The binder covers an exposed face of a β-sheet, the edge strand of that sheet and a neighbouring helix on PhnG, a protein of the phosphonate C-P lyase system from Bacillaceae. The sheet face is largely hydrophobic, with charged side chains around it.

Target sequence: MKKARLTKILIEAERNVLSQYAGQIEKVAKVKVEAPPTTGLVMTKTRDSVSQTPFYLGEVLVTECTVSIDGMFGMGVIMGDDFERSYQLAVIDAAYNAGLPLTSSWEDELVQVEKDNNNRKLQEWAKLAQTRVHFDTMEDYNDKS

Starting binder, a 63-residue miniprotein: RRRIRARAVMRGDDDDDEEVRRALEERALDNLDAIGDQLLDMIGPDDDDVDLELEFVMAPRRQ

Predicted starting complex, target first:
């Protein structure tokens, strides 16, 4: 599994997934905390030529954490104030980067987590689309000749 | 399709060697790519004209 796909699966997963995997890693490896969990900001810009989305204006609050396993770095960056998930993501990232054997045993389960994540996102998008359609319908009162 | 451009830099007083800095920036870029996907999903897929640029200044390592 590619690391970018893995990171997306883990960031979008329910909380128990990260705690289970980080816990397994801690039983078999020594985790060194290189930078303890702390809040930070990701600066965002959009290049929308038609409309500016007010949702992505400026800064996004994140929690970042950096650890190492066997001298290999792992980093967890989570939107919001979530020290526990940031640490757990960093531990998992470091375990993959260090090539720990137990990480290959997670493949089938992670594919299922990915499916669960995507189903959740589809449900959220359907709700948002209903809201946006309602607002767009209000604009239709301006029809013309 | 959707486009995410991410930049990560480490800033701090500690002298990290260049290989350590690049390794940490690589880890940060993986995280930013996934966060960008989350942000684009929140905007919704009704328009693909949104390009997202992310910039992140990492906290310095301690000891």
């Amino acid at each position: 599994m590619k690391k970018a796909r893995l990171t997306k699966i883990l960031i979008e997963a329910e909380r128990n997934v990260l705690s289970q995997y980080a816990g397994q890693i801690e039983k078999v490896a020594k985790v060194k905390v290189e930078a303890p969990p702390t809040t930070g900001l990701v600066m965002t810009k959009t290049r929308d030529s038609v409309s500016q989305t007010p949702f992505y204006l400026g800064e996004v609050l994140v929690t970042e954490c950096t650890v190492s396993i066997d001298g290999m770095f792992g980093m967890g960056v989570i939107m919001g104030d979530d020290f526990e998930r940031s640490y757990q993501l960093a531990v998992i990232d470091a375990a993959y980067n260090a090539g720990l054997p137990l990480t290959s045993s997670w493949e089938d389960e992670l594919v299922q987590v990915e499916k669960d994540n995507n189903n959740r996102k589809l449900q959220e998008w359907a709700k948002l689309a209903q809201t946006r359609v309602h607002f767009d319908t209000m604009e239709d009162y301006n029809d013309k000749s | 399709r959707r486009r995410i451009r991410a930049r990560a830099v480490m800033r701090g007083d500690d002298d990290d060697d260049e290989e350590v800095r690049r390794a940490l920036e690589e880890r940060a870029l993986d995280n930013l790519d996934a966060i960008g996907d989350q942000l684009l999903d929140m905007i919704g897929p009704d328009d693909d004209d949104v390009d997202l640029e992310l910039e992140f200044v990492m906290a310095p390592r301690r000891q």

The binder lays its helix across the sheet and pairs its second strand with the target's edge strand. All structures and binding outcomes here are computed predictions, and none comes from an assay. Substitutions are always in the binder, and each variant is compared with the parent sequence, the best design up to that point.

## Variant 1

The variant p.Arg27His/p.Val57Asp/p.Ala59Val is predicted to bind more weakly and is set aside. In the binder helix, His27 packs on target Met75 but lacks the arginine's salt bridge to target Asp93 and its contact with Phe73. On the strand, position 57 only grazes the target either way, while Val59 in the following loop adds packing on target Thr38 and Glu64. Lost polar contacts may outweigh these gains.

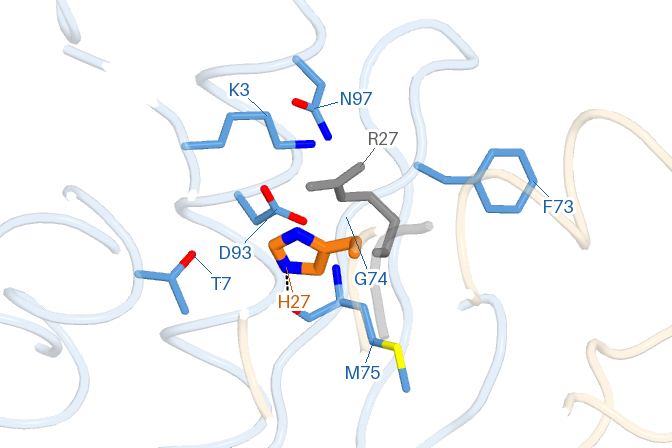
The p.Arg27His site near target Phe73, Met75 and Asp93, with the old side chain gray, the new one orange and target residues blue. The close-ups each come from a single predicted structure, whose polar contacts are dashed; the discussion ignores those that don't recur across predictions.

## Variant 2

The calculation favors p.Arg27Gln/p.Phe56Tyr/p.Arg61Tyr, which becomes the parent sequence. Gln27 hydrogen-bonds to target Thr7, giving up the Asp93 salt bridge but removing a positive charge near Lys3. Tyr56 packs more broadly, over target Gly40, Leu41, Val42 and Val62, and hydrogen-bonds to Glu64. Tyr61 keeps contact with target Phe73 but loses the salt bridge to Glu34. Tyr56 suits its partly polar site, although credit cannot be divided among the substitutions.

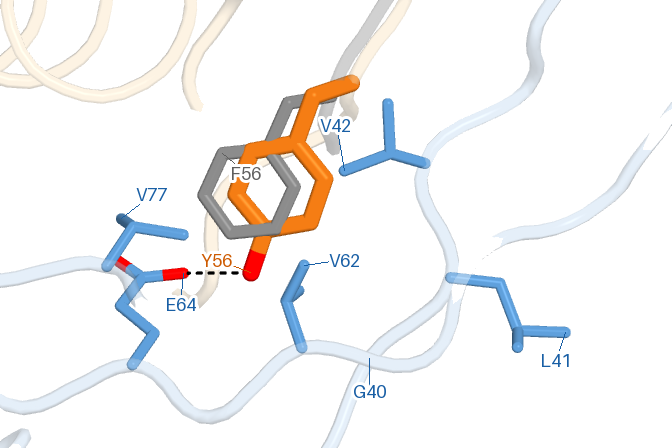
The p.Phe56Tyr site with target Gly40, Leu41, Val42, Val62 and Glu64.

## Variant 3

With p.Arg62Trp, predicted binding is essentially unchanged, and the parent sequence stays. This loop residue hydrogen-bonds to target Glu34 from backbone to backbone, which either amino acid can do.

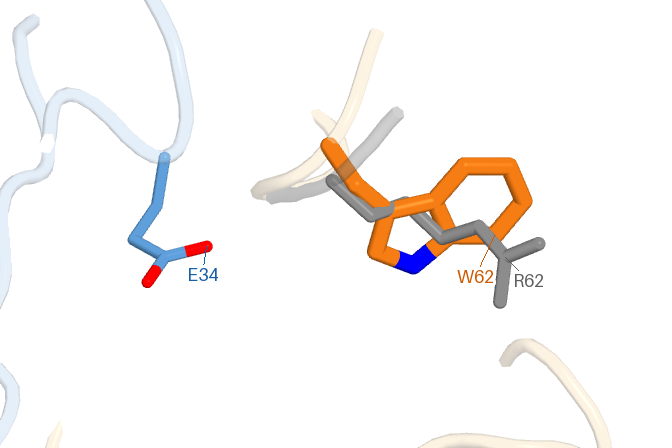
The p.Arg62Trp site beside target Glu34.

## Variant 4

The combination p.Glu55Ala/p.Met58Pro/p.Tyr61Phe is disfavored by the calculation and dropped. Ala55 preserves strand pairing with target Met43, Phe61 still meets Phe73, and position 58 remains marginal to the interface. Proline may distort the strand, and the binder helix loses some packing on target Met75, Gly76 and Ile78, but the cause is uncertain.

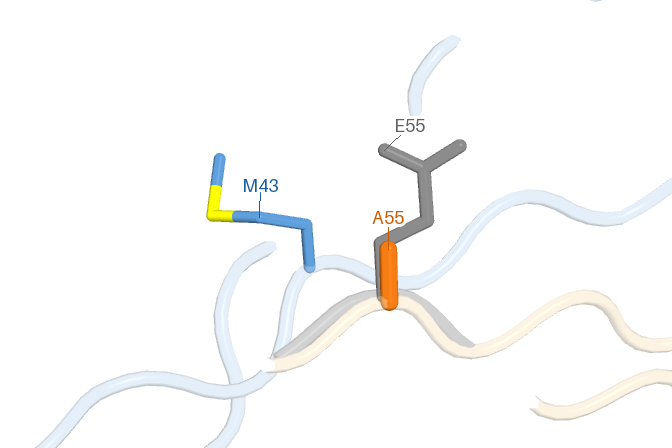
The p.Glu55Ala site beside target Met43.

## Variant 5

Weaker binding is predicted for p.Leu24Lys/p.Ile43Val/p.Glu55Asp, so it is not kept. In the helix, Lys24 forms a salt bridge to target Glu64 but abandons the leucine's packing on Thr66 and Phe73, plausibly a poor exchange. Position 43 has no steady contact before or after, and Asp55 retains the backbone pairing.

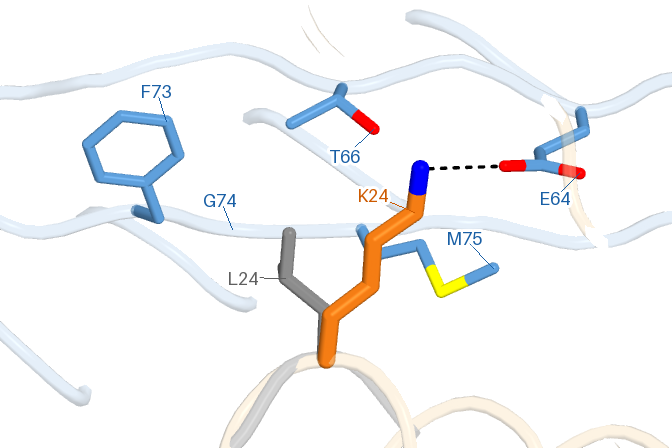
The p.Leu24Lys site with target Glu64, Thr66, Phe73 and Met75.

## Variant 6

The calculation rates p.Arg1Trp/p.Glu53Asp/p.Arg62Ala about level with the parent sequence, which is retained. The shorter Asp53 loses the salt bridge to target Lys45 but keeps the one to Arg47, along with strand pairing. Position 1 makes no lasting contact, and Ala62 preserves the backbone bond to target Glu34.

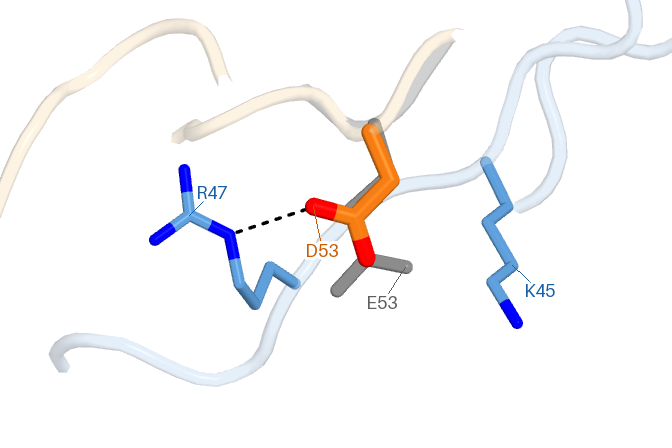
The p.Glu53Asp site with target Lys45 and Arg47.

## Variant 7

The variant p.Leu24Met/p.Ala34Leu/p.Asp51Asn is predicted to bind much more weakly and is discarded. Met24 loses contact with target Met75, while Asn51 keeps its backbone pairing with target Arg47 and adds a hydrogen bond to Thr46. Leu34 reaches target Thr7 as well as Lys8 and Ile11, yet nearby binder residues Asp30 and Asn31 lose packing. The larger side chain may be wedging the two helices apart.

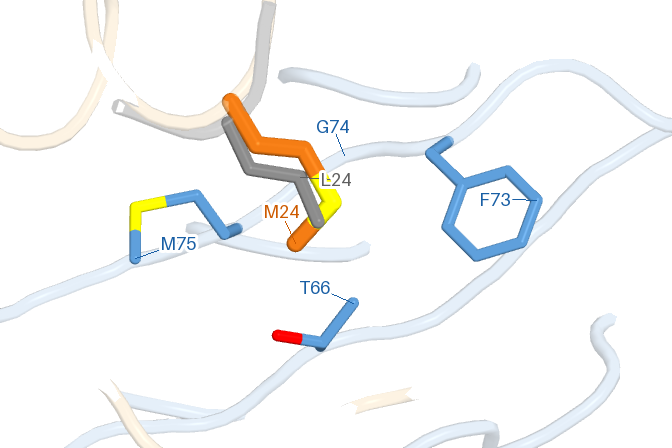
The p.Leu24Met site with target Thr66, Phe73 and Met75.

## Variant 8

Little changes in predicted binding with p.Ile35Met, and it is not adopted. Methionine keeps this helix position's contacts with target Val77, Ile78 and Met79 and extends to Val62. Either hydrophobic shape appears adequate.

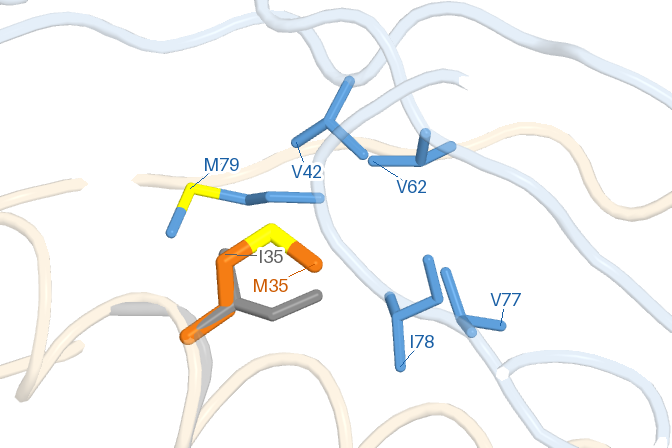
The p.Ile35Met site with target Val62, Val77, Ile78 and Met79.

## Variant 9

The calculation strongly disfavors p.Ala28Gly/p.Glu53Gln/p.Tyr61Asp, leaving the parent sequence in place. Gly28 lacks the methyl group that rests on target Met75 and may loosen the helix. Neutral Gln53 forfeits the salt bridges to target Lys45 and Arg47, although binder Asp51 picks up the latter. Asp61 no longer packs on target Phe73. Any of these losses could contribute.

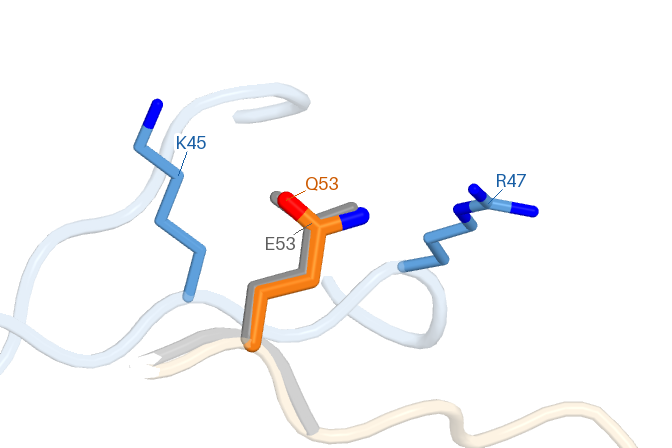
The p.Glu53Gln site with target Lys45 and Arg47.

## Variant 10

For p.Ala34Thr/p.Asp37Glu/p.Asp48Phe, predicted binding is about the same, and nothing is carried forward. Thr34 packs on target Lys8 and Ile11 as alanine does. Glu37 keeps the salt bridge to Lys8 but brings its charge near target Glu12. Loop position 48 has no steady contact in either form.

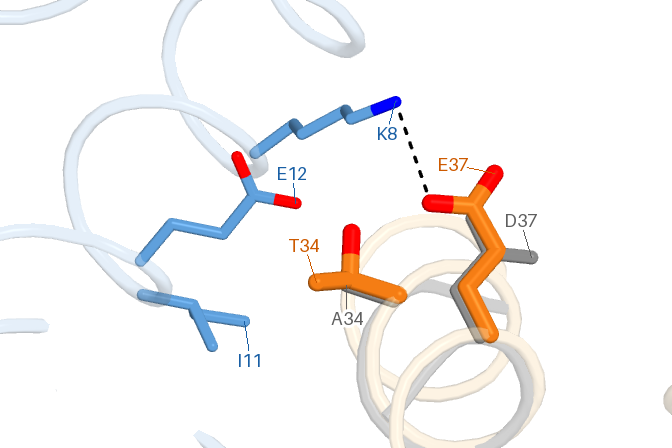
The p.Ala34Thr/p.Asp37Glu sites with target Lys8, Ile11 and Glu12.

## Variant 11

The substitution p.Gln38Met is neutral in the calculation and is not retained. Both side chains reach from the helix to target Met79, and methionine also touches Glu12. Extra hydrophobicity seems to offer little beside a charged residue.

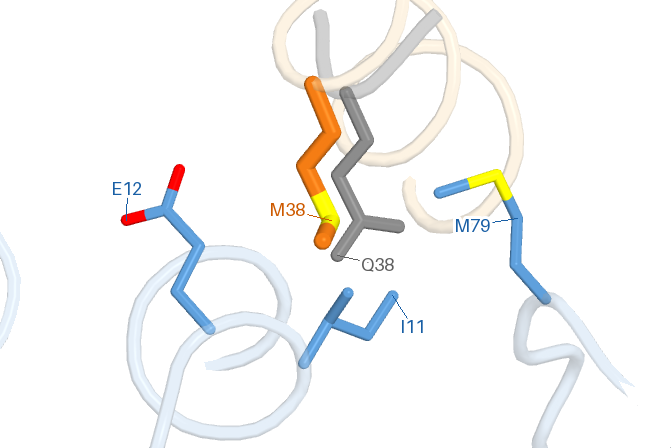
The p.Gln38Met site with target Ile11, Glu12 and Met79.

## Variant 12

The substitution p.Arg21Val is predicted to bind more tightly and enters the parent sequence. Neither residue at this helix position contacts the target steadily, so direct contacts do not explain the gain. Elsewhere, binder Leu24 adds packing on target Gly74 and binder Asp46 forms a salt bridge to target Arg132, perhaps reflecting a small shift in how the binder sits.

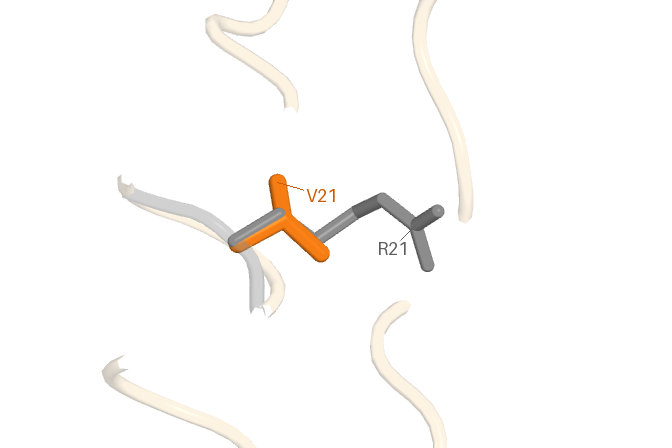
The p.Arg21Val site, with no target residue close enough to be drawn.

## Variant 13

No clear difference in predicted binding follows from p.Glu19Ala/p.Asp30Leu/p.Asn31Asp, so the parent sequence stands. Leu30 adds target Lys3 to its contacts with Ala4 and Thr7. Asp31 loses packing on target Thr7 and Gly76 but preserves the hydrogen bond to the Val77 backbone. Position 19 stays clear of the target.

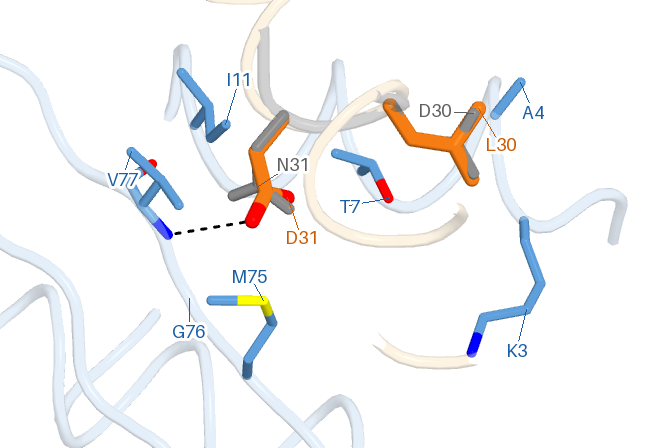
The p.Asp30Leu/p.Asn31Asp sites with target Lys3, Ala4, Thr7, Gly76 and Val77.

## Variant 14

Far weaker binding is predicted for p.Leu32Glu/p.Tyr56Leu/p.Pro60Ala, which is rejected. The complex cannot be modelled reliably, so its new contacts are unknown. In the parent sequence, Leu32 and Tyr56 both cover target Val42, while Pro60 only brushes Ala35. Putting a charge on this hydrophobic patch while removing the ring and its bond to target Glu64 probably undermines the core of the interface.

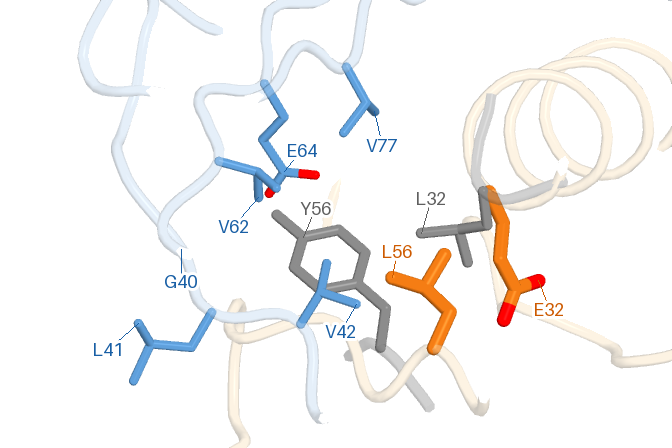
The p.Leu32Glu/p.Tyr56Leu sites with target Val42, Val62 and Glu64.

## Variant 15

On its own, p.Ala59Tyr is strongly disfavored by the calculation and goes no further. The backbone hydrogen bond to target Glu64 survives, but the ring gains no steady contact, and the binder helix loses packing on target Gly74 and Gly76. The loop may lack room for a large residue, though the contacts alone do not account for so steep a drop.

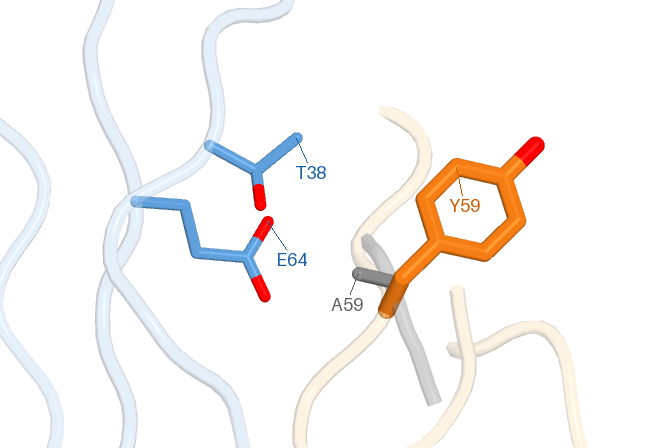
The p.Ala59Tyr site with target Thr38 and Glu64.

## Variant 16

The variant p.Ala23Gln/p.Asn31Asp/p.Asp37Glu is predicted to bind about as well as the parent sequence and does not replace it. Gln23 gains a hydrogen bond to the backbone of target Phe73. As before, Asp31 keeps its bond to target Val77 with less packing, and Glu37 pairs with target Lys8 while approaching Glu12. Gains and losses may cancel.

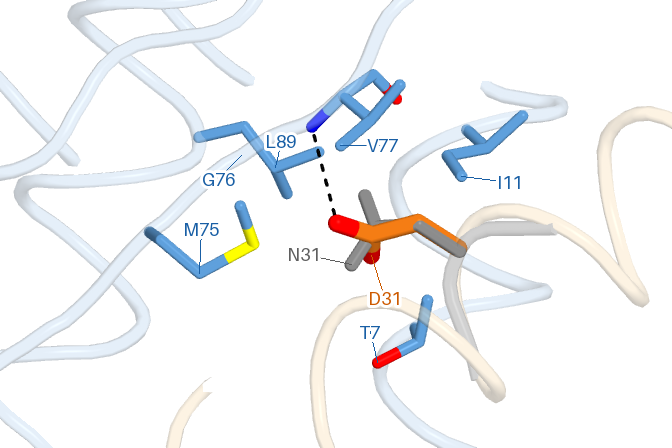
The p.Asn31Asp site with target Thr7, Ile11, Gly76 and Val77.

## Variant 17

With p.Leu24Tyr, the binder is predicted to bind much more weakly, and leucine stays. Tyrosine hydrogen-bonds to target Glu64 and Thr66 but gives up packing on Phe73 and Gly74. Since lysine and methionine here also appear only in disfavored variants, the site probably selects for leucine's compact, branched shape.

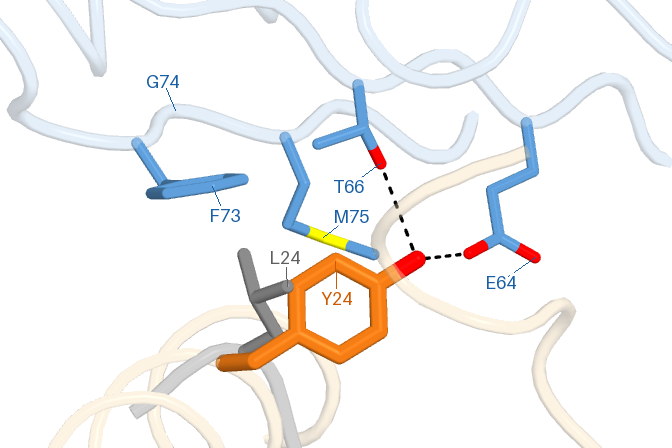
The p.Leu24Tyr site with target Glu64, Thr66, Phe73, Gly74 and Met75.

## What the target asks of a binder

The best design is variant 12, which carries p.Arg21Val/p.Arg27Gln/p.Phe56Tyr/p.Arg61Tyr relative to the start. It is predicted to bind more tightly than the starting binder, with a confidently modelled interface.

Final sequence: RRRIRARAVMRGDDDDDEEVVRALEEQALDNLDAIGDQLLDMIGPDDDDVDLELEYVMAPYRQ

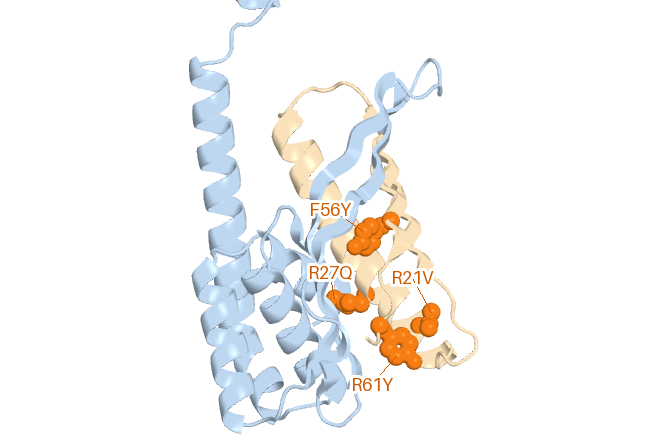
The final complex, with the target pale blue, the binder pale orange and side chains that differ from the start as orange spheres.

The predictions favor a close hydrophobic fit on the sheet: binder Leu24 against target Phe73 and Met75, Leu32 on Val42, and isoleucine or methionine at 35 over Val77 to Met79. Binder Tyr56 combines packing with a hydrogen bond to target Glu64. It arrives together with neutral, polar Gln27 and aromatic Tyr61, so the three are supported as a set. Valine is favored over arginine at binder position 21, apparently indirectly.

The binder's strand pairs through its backbone at 51, 53 and 55. Acidic side chains at 53 and 37 complement target Arg47 and Lys8, and asparagine or aspartate at 31 bonds to the target's Val77 backbone. Binder positions 38 and 62 tolerate the replacements tried.

The predictions argue most directly against tyrosine at 24 or 59. Combined substitutions also suggest avoiding glycine at 28, charge at 32, leucine at 34 and proline at 58. On this surface, a new polar contact does not appear to repay the loss of well-fitted packing.